A lone arginine is the only charged residue at this site on an anti-sigma factor antagonist from a Bacteroidota bacterium. Around it lie largely hydrophobic helical surfaces and polar loops. The binder is a nanobody, numbered sequentially along its chain. All structures and binding outcomes here are computed from models, not measured.

Target: MSFNPDLNMTYSQEQHGKVLVFRLEGSLMGDTTQQQFKETLLRLLDAGQKNFILDMSAVRNVNSSGLGSLITLFSRTRSAGGEFILAALPANVRNLLHITRLDTVFTIKESVAEALQSVQ

Starting nanobody: EVQLAESGGGLVEPGGSLRLSCAASGRTSDILRTGWGRQAPGKQRELVATIYIVGLTVYVDSVKGRFTISRDNAKNTVYLQMNSLKPEDTAVYYCNAFEIDSSGNASDSWGQGTQVTVSS

Each trial makes swaps in the best design so far, called the reference.

## Trial 1: CDR3 arginines

How does predicted affinity change with S103R+G104R? It falls. The binder's S103 backbone hydrogen-bonds to target loop residue N61, whereas R103 finds no lasting partner. R104 does bond to N61 and lie against it, but binder D30 and L32 lose their backbone bonds to target S64, and binder I53 leaves target G68. The bulky pair may shift the nanobody, so the reference stays.

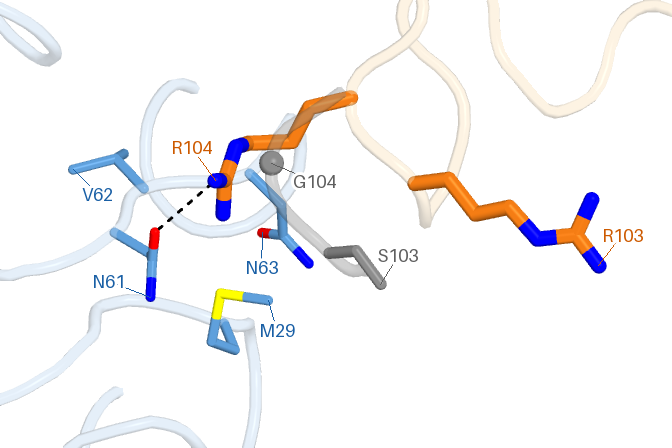
S103R+G104R beside target M29, N61, V62 and N63, with old side chains gray, new ones orange and target residues blue. Each close-up shows one of several predicted models, with close polar atoms joined by dashes; a bond that most other predictions lack is treated as absent in the text.

## Trial 2: Lysine and proline in CDR2

How does Y52K+L56P compare with the reference? It probably underperforms by a wide margin, with no reliable binding mode found. Binder Y52 rests on target I71 and L102 and hydrogen-bonds to the backbone of target T100, while binder L56 covers target I71 and V105. Lysine brings charge to this greasy patch and proline restricts the backbone, so either could be responsible.

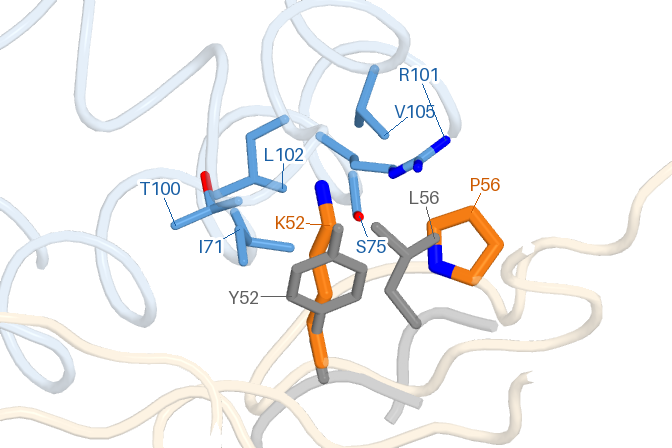
Y52K+L56P overlaid on the reference's pose, near target I71, T100, L102 and V105.

## Trial 3: Positions 52 and 103

Is binding enhanced by Y52M+S103N? No, it is predicted to be greatly diminished, and the model cannot place the binder with confidence. Methionine is hydrophobic but lacks the ring and hydroxyl that Y52 offers the target. That seems the likelier cause, since binder S103 bonds through its backbone, which asparagine shares.

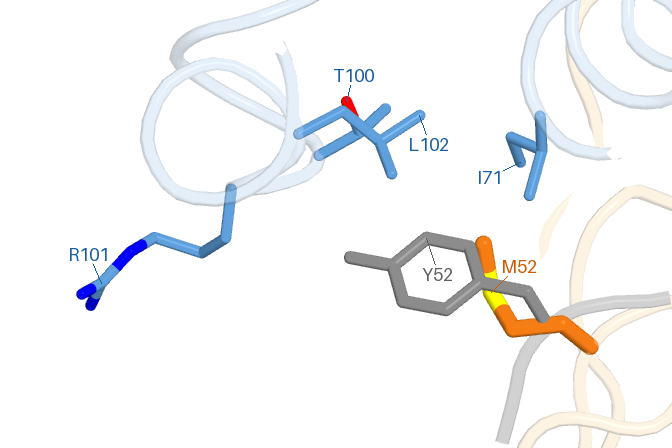
Y52M near target I71, T100, R101 and L102.

## Trial 4: The CDR3 backbone

Where does I100P+S102G stand in predicted binding? Far behind the reference, with an uncertain pose. Binder I100 nestles against target N63, S64 and L96 and makes a backbone hydrogen bond to S64. Proline has no amide hydrogen to donate, which may matter here. Glycine may also loosen the loop, though binder S102 only grazes target M29 and N63.

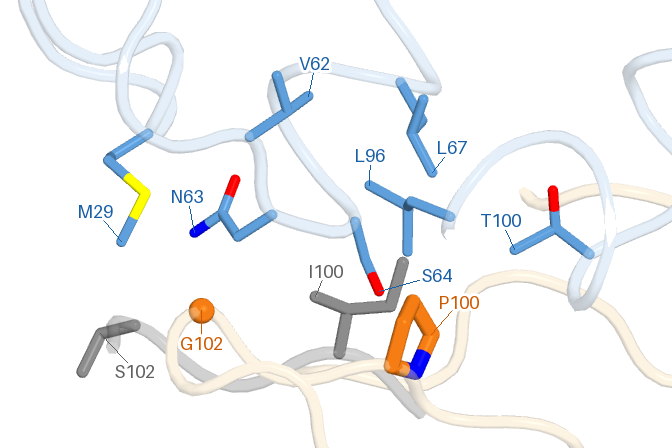
I100P+S102G near target M29, N63, S64 and L96.

## Trial 5: Positions 30 and 53

Does D30N+I53P make the association less stable? Yes, it is predicted to. Binder N30 keeps the backbone bond to target S64, while P53 meets target I71 instead of G68. Elsewhere, binder L32 loses its bond to S64, R33 its packing on target T100, and V54 its contact with G68. Proline may be reshaping CDR2 and unsettling its neighbors.

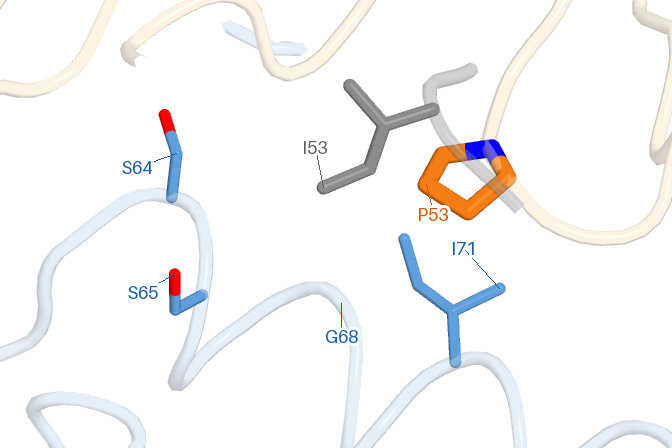
I53P near target S64, S65, G68 and I71.

## Trial 6: Exchanging isomers

What does I53L+L56I do to predicted affinity? It falls sharply, and no dependable pose emerges. In the reference, binder I53 lies on target G68, and L56 on target I71 and V105. The swaps preserve size and hydrophobicity, so branching may matter, but the contacts do not explain so large a loss.

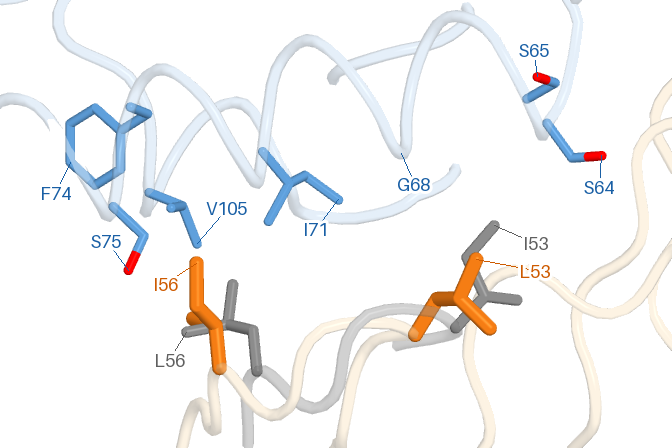
I53L+L56I near target G68, I71 and V105.

## Trial 7: Small branched side chains

How does V54T+I100V fare? It probably outperforms the reference. Binder T54 covers target G68 and I71 as valine did, with a similar shape and an added hydroxyl. Binder V100 keeps its contacts with target N63, S64 and L96 and gains a backbone-to-backbone bond with S64. That bond may help, though neither swap is tested alone. Both are carried forward.

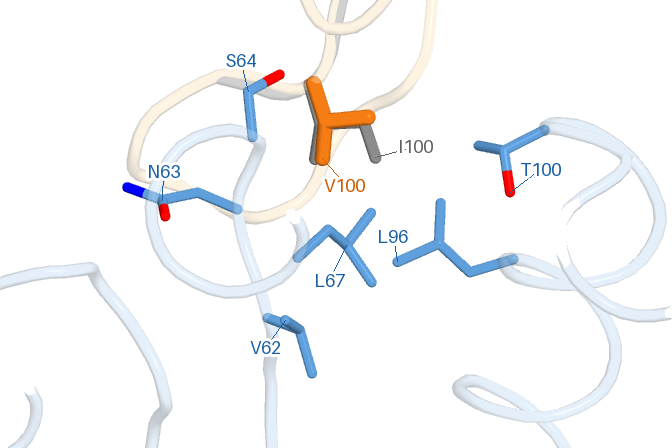
I100V near target N63, S64, L67 and L96.

## Trial 8: The interface edges

Does V58L+A106Y enhance binding? Yes, the predicted gain is large. Binder V58 makes no lasting contact, but the longer L58 reaches target V105. In CDR3, A106 merely brushes target L96 and I99, whereas Y106 lays its ring against I99. Both swaps plausibly bury more hydrophobic helix surface, and this variant becomes the reference.

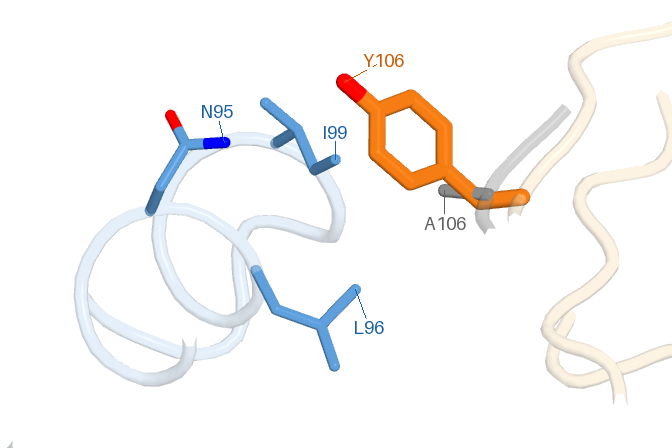
A106Y near target N95, L96 and I99.

## Trial 9: Aspartate and valine

Where does Y52D+S103V rank in predicted binding? Far behind the reference. Binder D52 hardly reaches target I71, and both the packing on target L102 and the bond to target T100 disappear. Binder position 103 only skims target N61 before and after, so the short, charged aspartate is the likely cause. A new bond from binder Y106 to target N95 does not compensate.

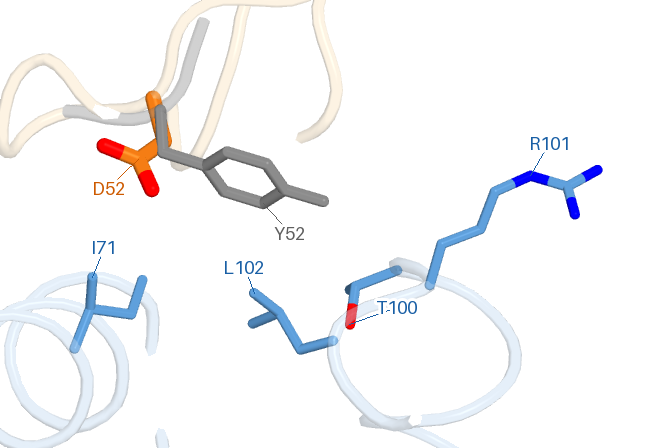
Y52D near target I71, T100, R101 and L102.

## Trial 10: Positions 53 and 100

Is the association less stable with I53N+V100I? No, it is predicted to become more stable. Binder N53 trades packing on target G68 for a hydrogen bond to the backbone of target S64, a suitable job for a small amide. The restored binder I100 keeps all of valine's contacts, so the added backbone bond does not require valine. Binder Y106 now also rests on target L96. Both swaps are kept.

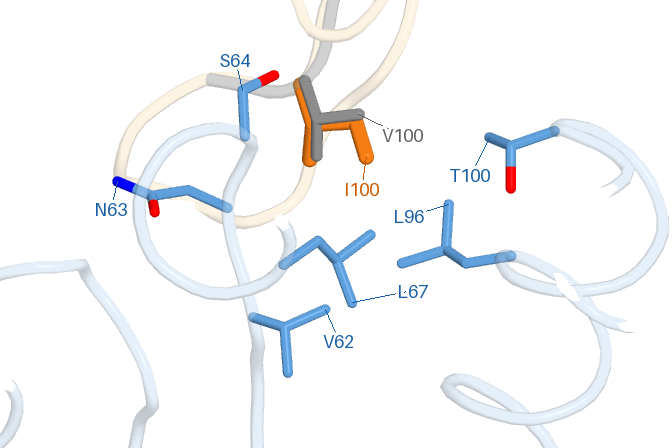
V100I near target N63, S64, L67 and L96.

## Trial 11: Positions 32 and 52

How does predicted affinity respond to L32P+Y52L? It drops steeply, leaving no trustworthy pose. Binder L32 fits against target S64, L67 and T100, with a backbone bond to S64 that proline could disrupt. Leucine at binder position 52 cannot reproduce tyrosine's bond to T100. Either loss may be enough.

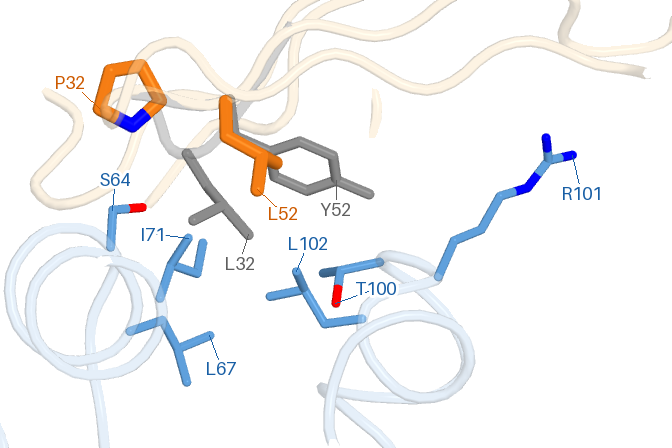
L32P+Y52L overlaid on the reference's pose, near target S64, L67, I71, T100 and L102.

## Trial 12: Positions 33 and 54

How does R33K+T54P measure up? It probably matches the reference. Binder K33 still leans on target T100. It loses arginine's bond to that residue's backbone, but also its closeness to the like charge of target R101, and these effects may cancel. Binder P54 covers target G68 and I71 as threonine does. Neither swap is kept.

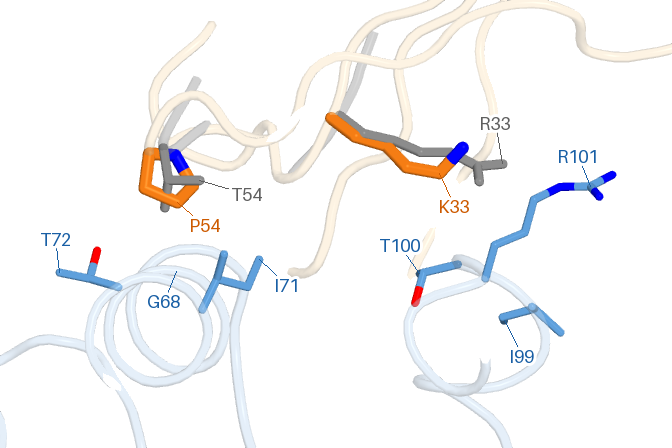
R33K+T54P near target G68, I71, T100 and R101.

## Trial 13: Smaller side chains

Is binding enhanced by D30S+Y106A? No, it is predicted to be diminished. Binder S30 preserves the backbone bond to target S64. Binder A106, however, gives up the ring's packing on target L96 and I99 and only grazes L96. Uncovering that hydrophobic patch is the likelier reason for the decline.

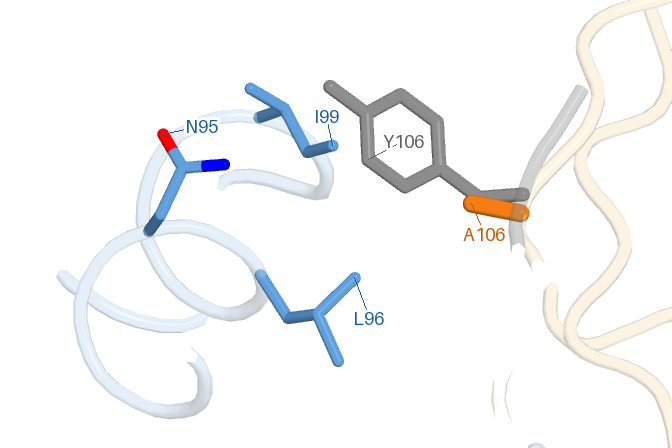
Y106A near target N95, L96 and I99.

## Trial 14: Neighbors in CDR1

Where does L32H+R33L stand? Its predicted binding is far behind the reference. Binder H32 bonds to target S64 and touches L67 but leaves T100, while binder L33 packs against T100 without bonding to it. Binder D30 and N53 lose their bonds to S64, and I100 its backbone-to-backbone bond. Binder S102 gains a backbone bond to target N63, which apparently cannot offset the disruption around S64.

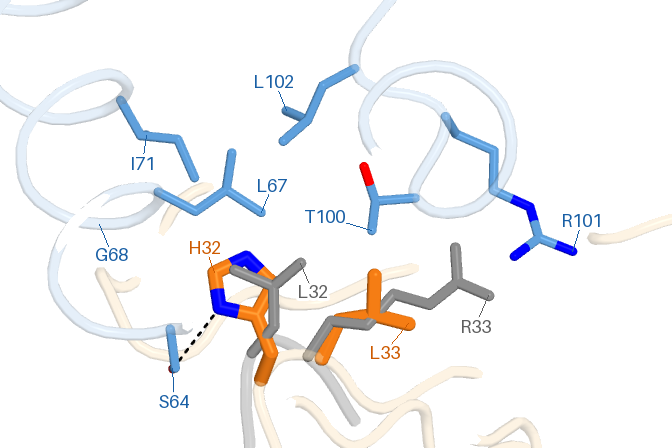
L32H+R33L near target S64, L67, T100 and R101.

## Trial 15: Positions 54 and 98

Does T54Q+F98I destabilize the association? No, predicted stability is about the same. Binder Q54 stays on target G68 and I71 and reaches a hydrogen bond with T72. Binder F98 covers target I99 and T100, but the smaller I98 scarcely meets T100, and binder R33 stops packing there too. Gain and loss may balance, and the reference is unchanged.

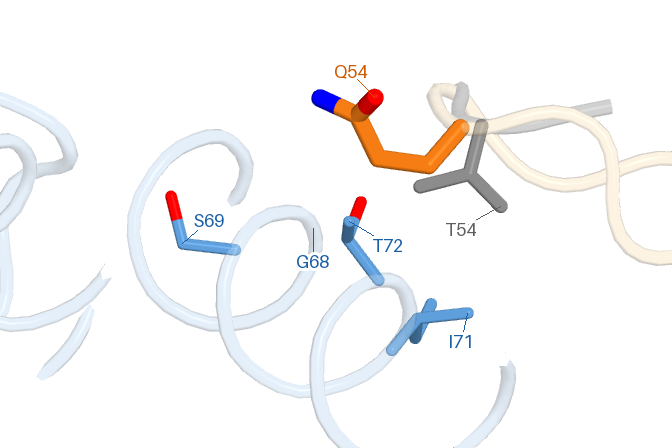
T54Q near target G68, S69, I71 and T72.

## Trial 16: Phenylalanine and valine

What happens to predicted affinity with R33F+I100V? It falls a long way, and the pose becomes uncertain. Valine at binder position 100 has already fitted well, so suspicion rests on binder F33. A rigid ring may not fit beside target T100 where flexible arginine or lysine does, and it cannot supply arginine's hydrogen bond.

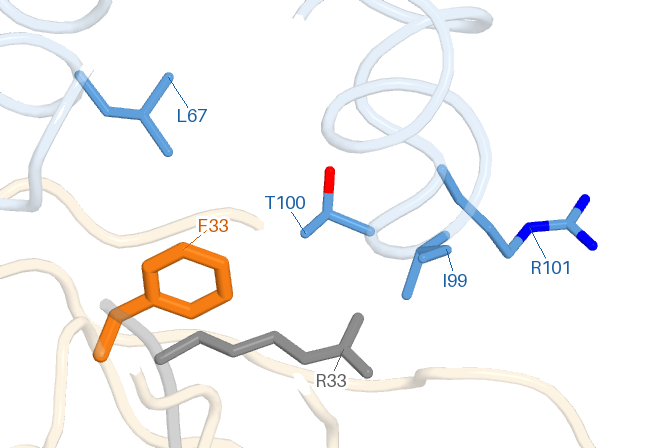
R33F near target L67, I99, T100 and R101.

## Trial 17: Positions 30 and 52

How does D30Q+Y52D compare with the reference? It probably underperforms badly, with no convincing placement on the target. Binder position 30 has kept its backbone bond to target S64 as asparagine or serine, so glutamine is the lesser suspect. Aspartate again removes the binder's ring from target I71 and L102, echoing trial 9.

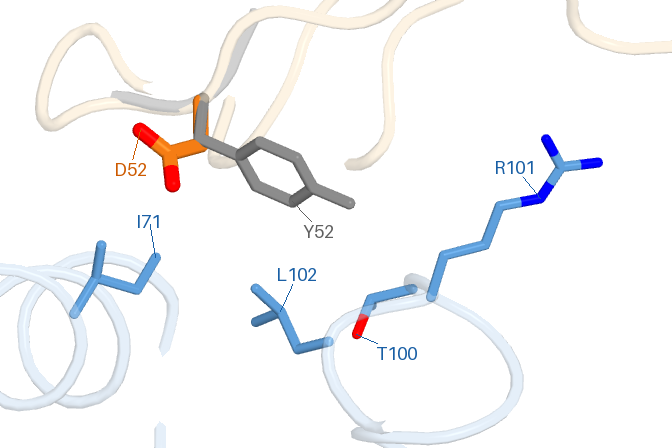
Y52D overlaid on the reference's pose, near target I71, T100, R101 and L102.

## Trial 18: The tyrosines

Does Y52F+Y106A improve binding? No, it is predicted to weaken. Binder F52 still covers target I71 and L102 but has no hydroxyl for the T100 backbone. Binder A106 again loses its packing on target L96 and I99, and binder R33 and L47 move away from target R101. Y106A also accompanies a decline in trial 13, so the hydroxyl's own worth remains unclear.

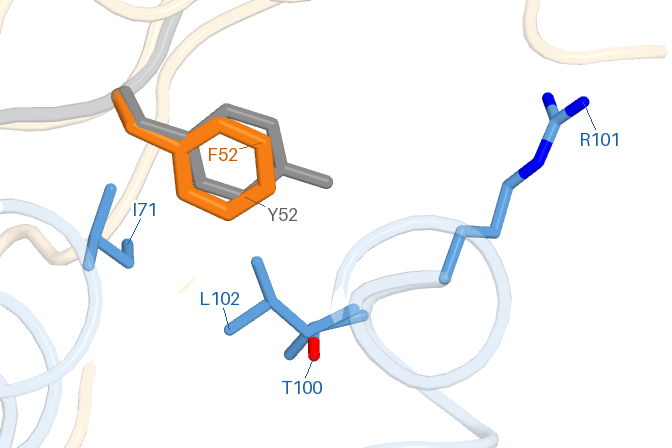
Y52F near target I71, T100, R101 and L102.

## Trial 19: Aromatics in CDR2

Where does Y52W+N53F land in predicted binding? Far behind the reference, without a credible pose. Tryptophan is bulkier than binder Y52 and lacks its hydroxyl, while phenylalanine cannot make the side-chain bond from binder N53 to target S64. Adjacent large rings may crowd the target helix.

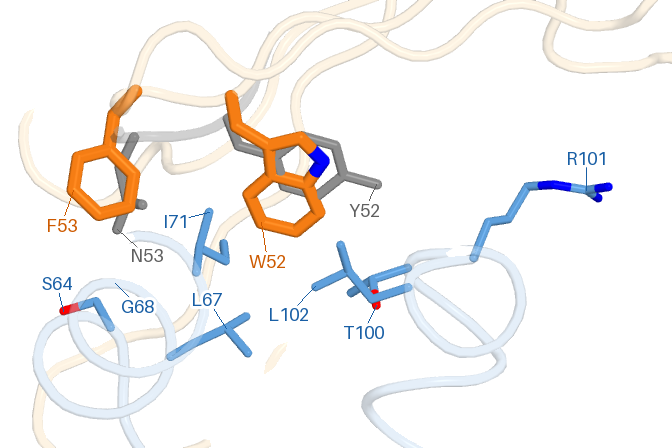
Y52W+N53F near target S64, G68, I71, T100 and L102.

## What the target wants

The best design comes from trial 10 and carries I53N+V54T+V58L+A106Y. It is predicted to bind far better than the starting nanobody, with a confidently modelled interface.

Final nanobody: EVQLAESGGGLVEPGGSLRLSCAASGRTSDILRTGWGRQAPGKQRELVATIYNTGLTLYVDSVKGRFTISRDNAKNTVYLQMNSLKPEDTAVYYCNAFEIDSSGNYSDSWGQGTQVTVSS

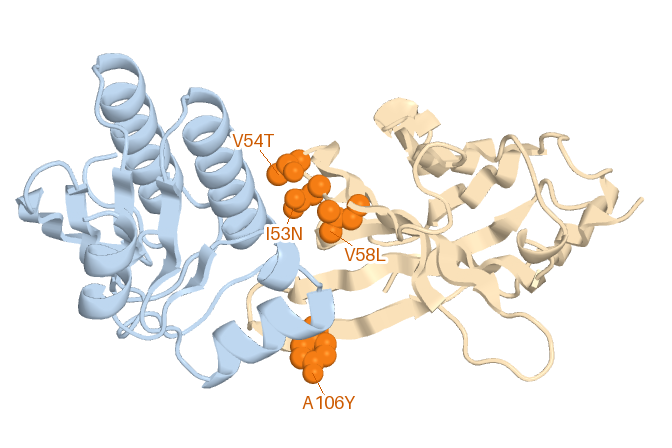
The final complex, with the target pale blue, the binder pale orange and side chains that differ from the start as orange spheres.

The predictions favor a binder that surrounds target S64 with hydrogen bonds, from the backbones of binder D30, L32 and I100 and the small amide of N53. Leucine suits binder position 32, and isoleucine or valine suits 100. Beside target T100, binder position 33 appears to need a long, flexible side chain such as arginine or lysine.

They also favor covering the hydrophobic helices. Binder Y52 spans target I71 and L102, binder L56 and L58 cover target V105, and binder F98 and Y106 shield target I99. Every variant that replaces Y52 fares worse, least so the one with phenylalanine, though each carries a second swap. Binder position 54 is more forgiving, accepting threonine, proline or glutamine in the pairs tried.

On this evidence, it is best to avoid charged or non-aromatic residues at binder position 52, large rings at 33 or at 52 and 53 together, paired arginines at 103 and 104, and shrinking Y106. Proline is disfavored at binder positions 32, 53, 56 and 100, as is any swap that disturbs the bonds around target S64.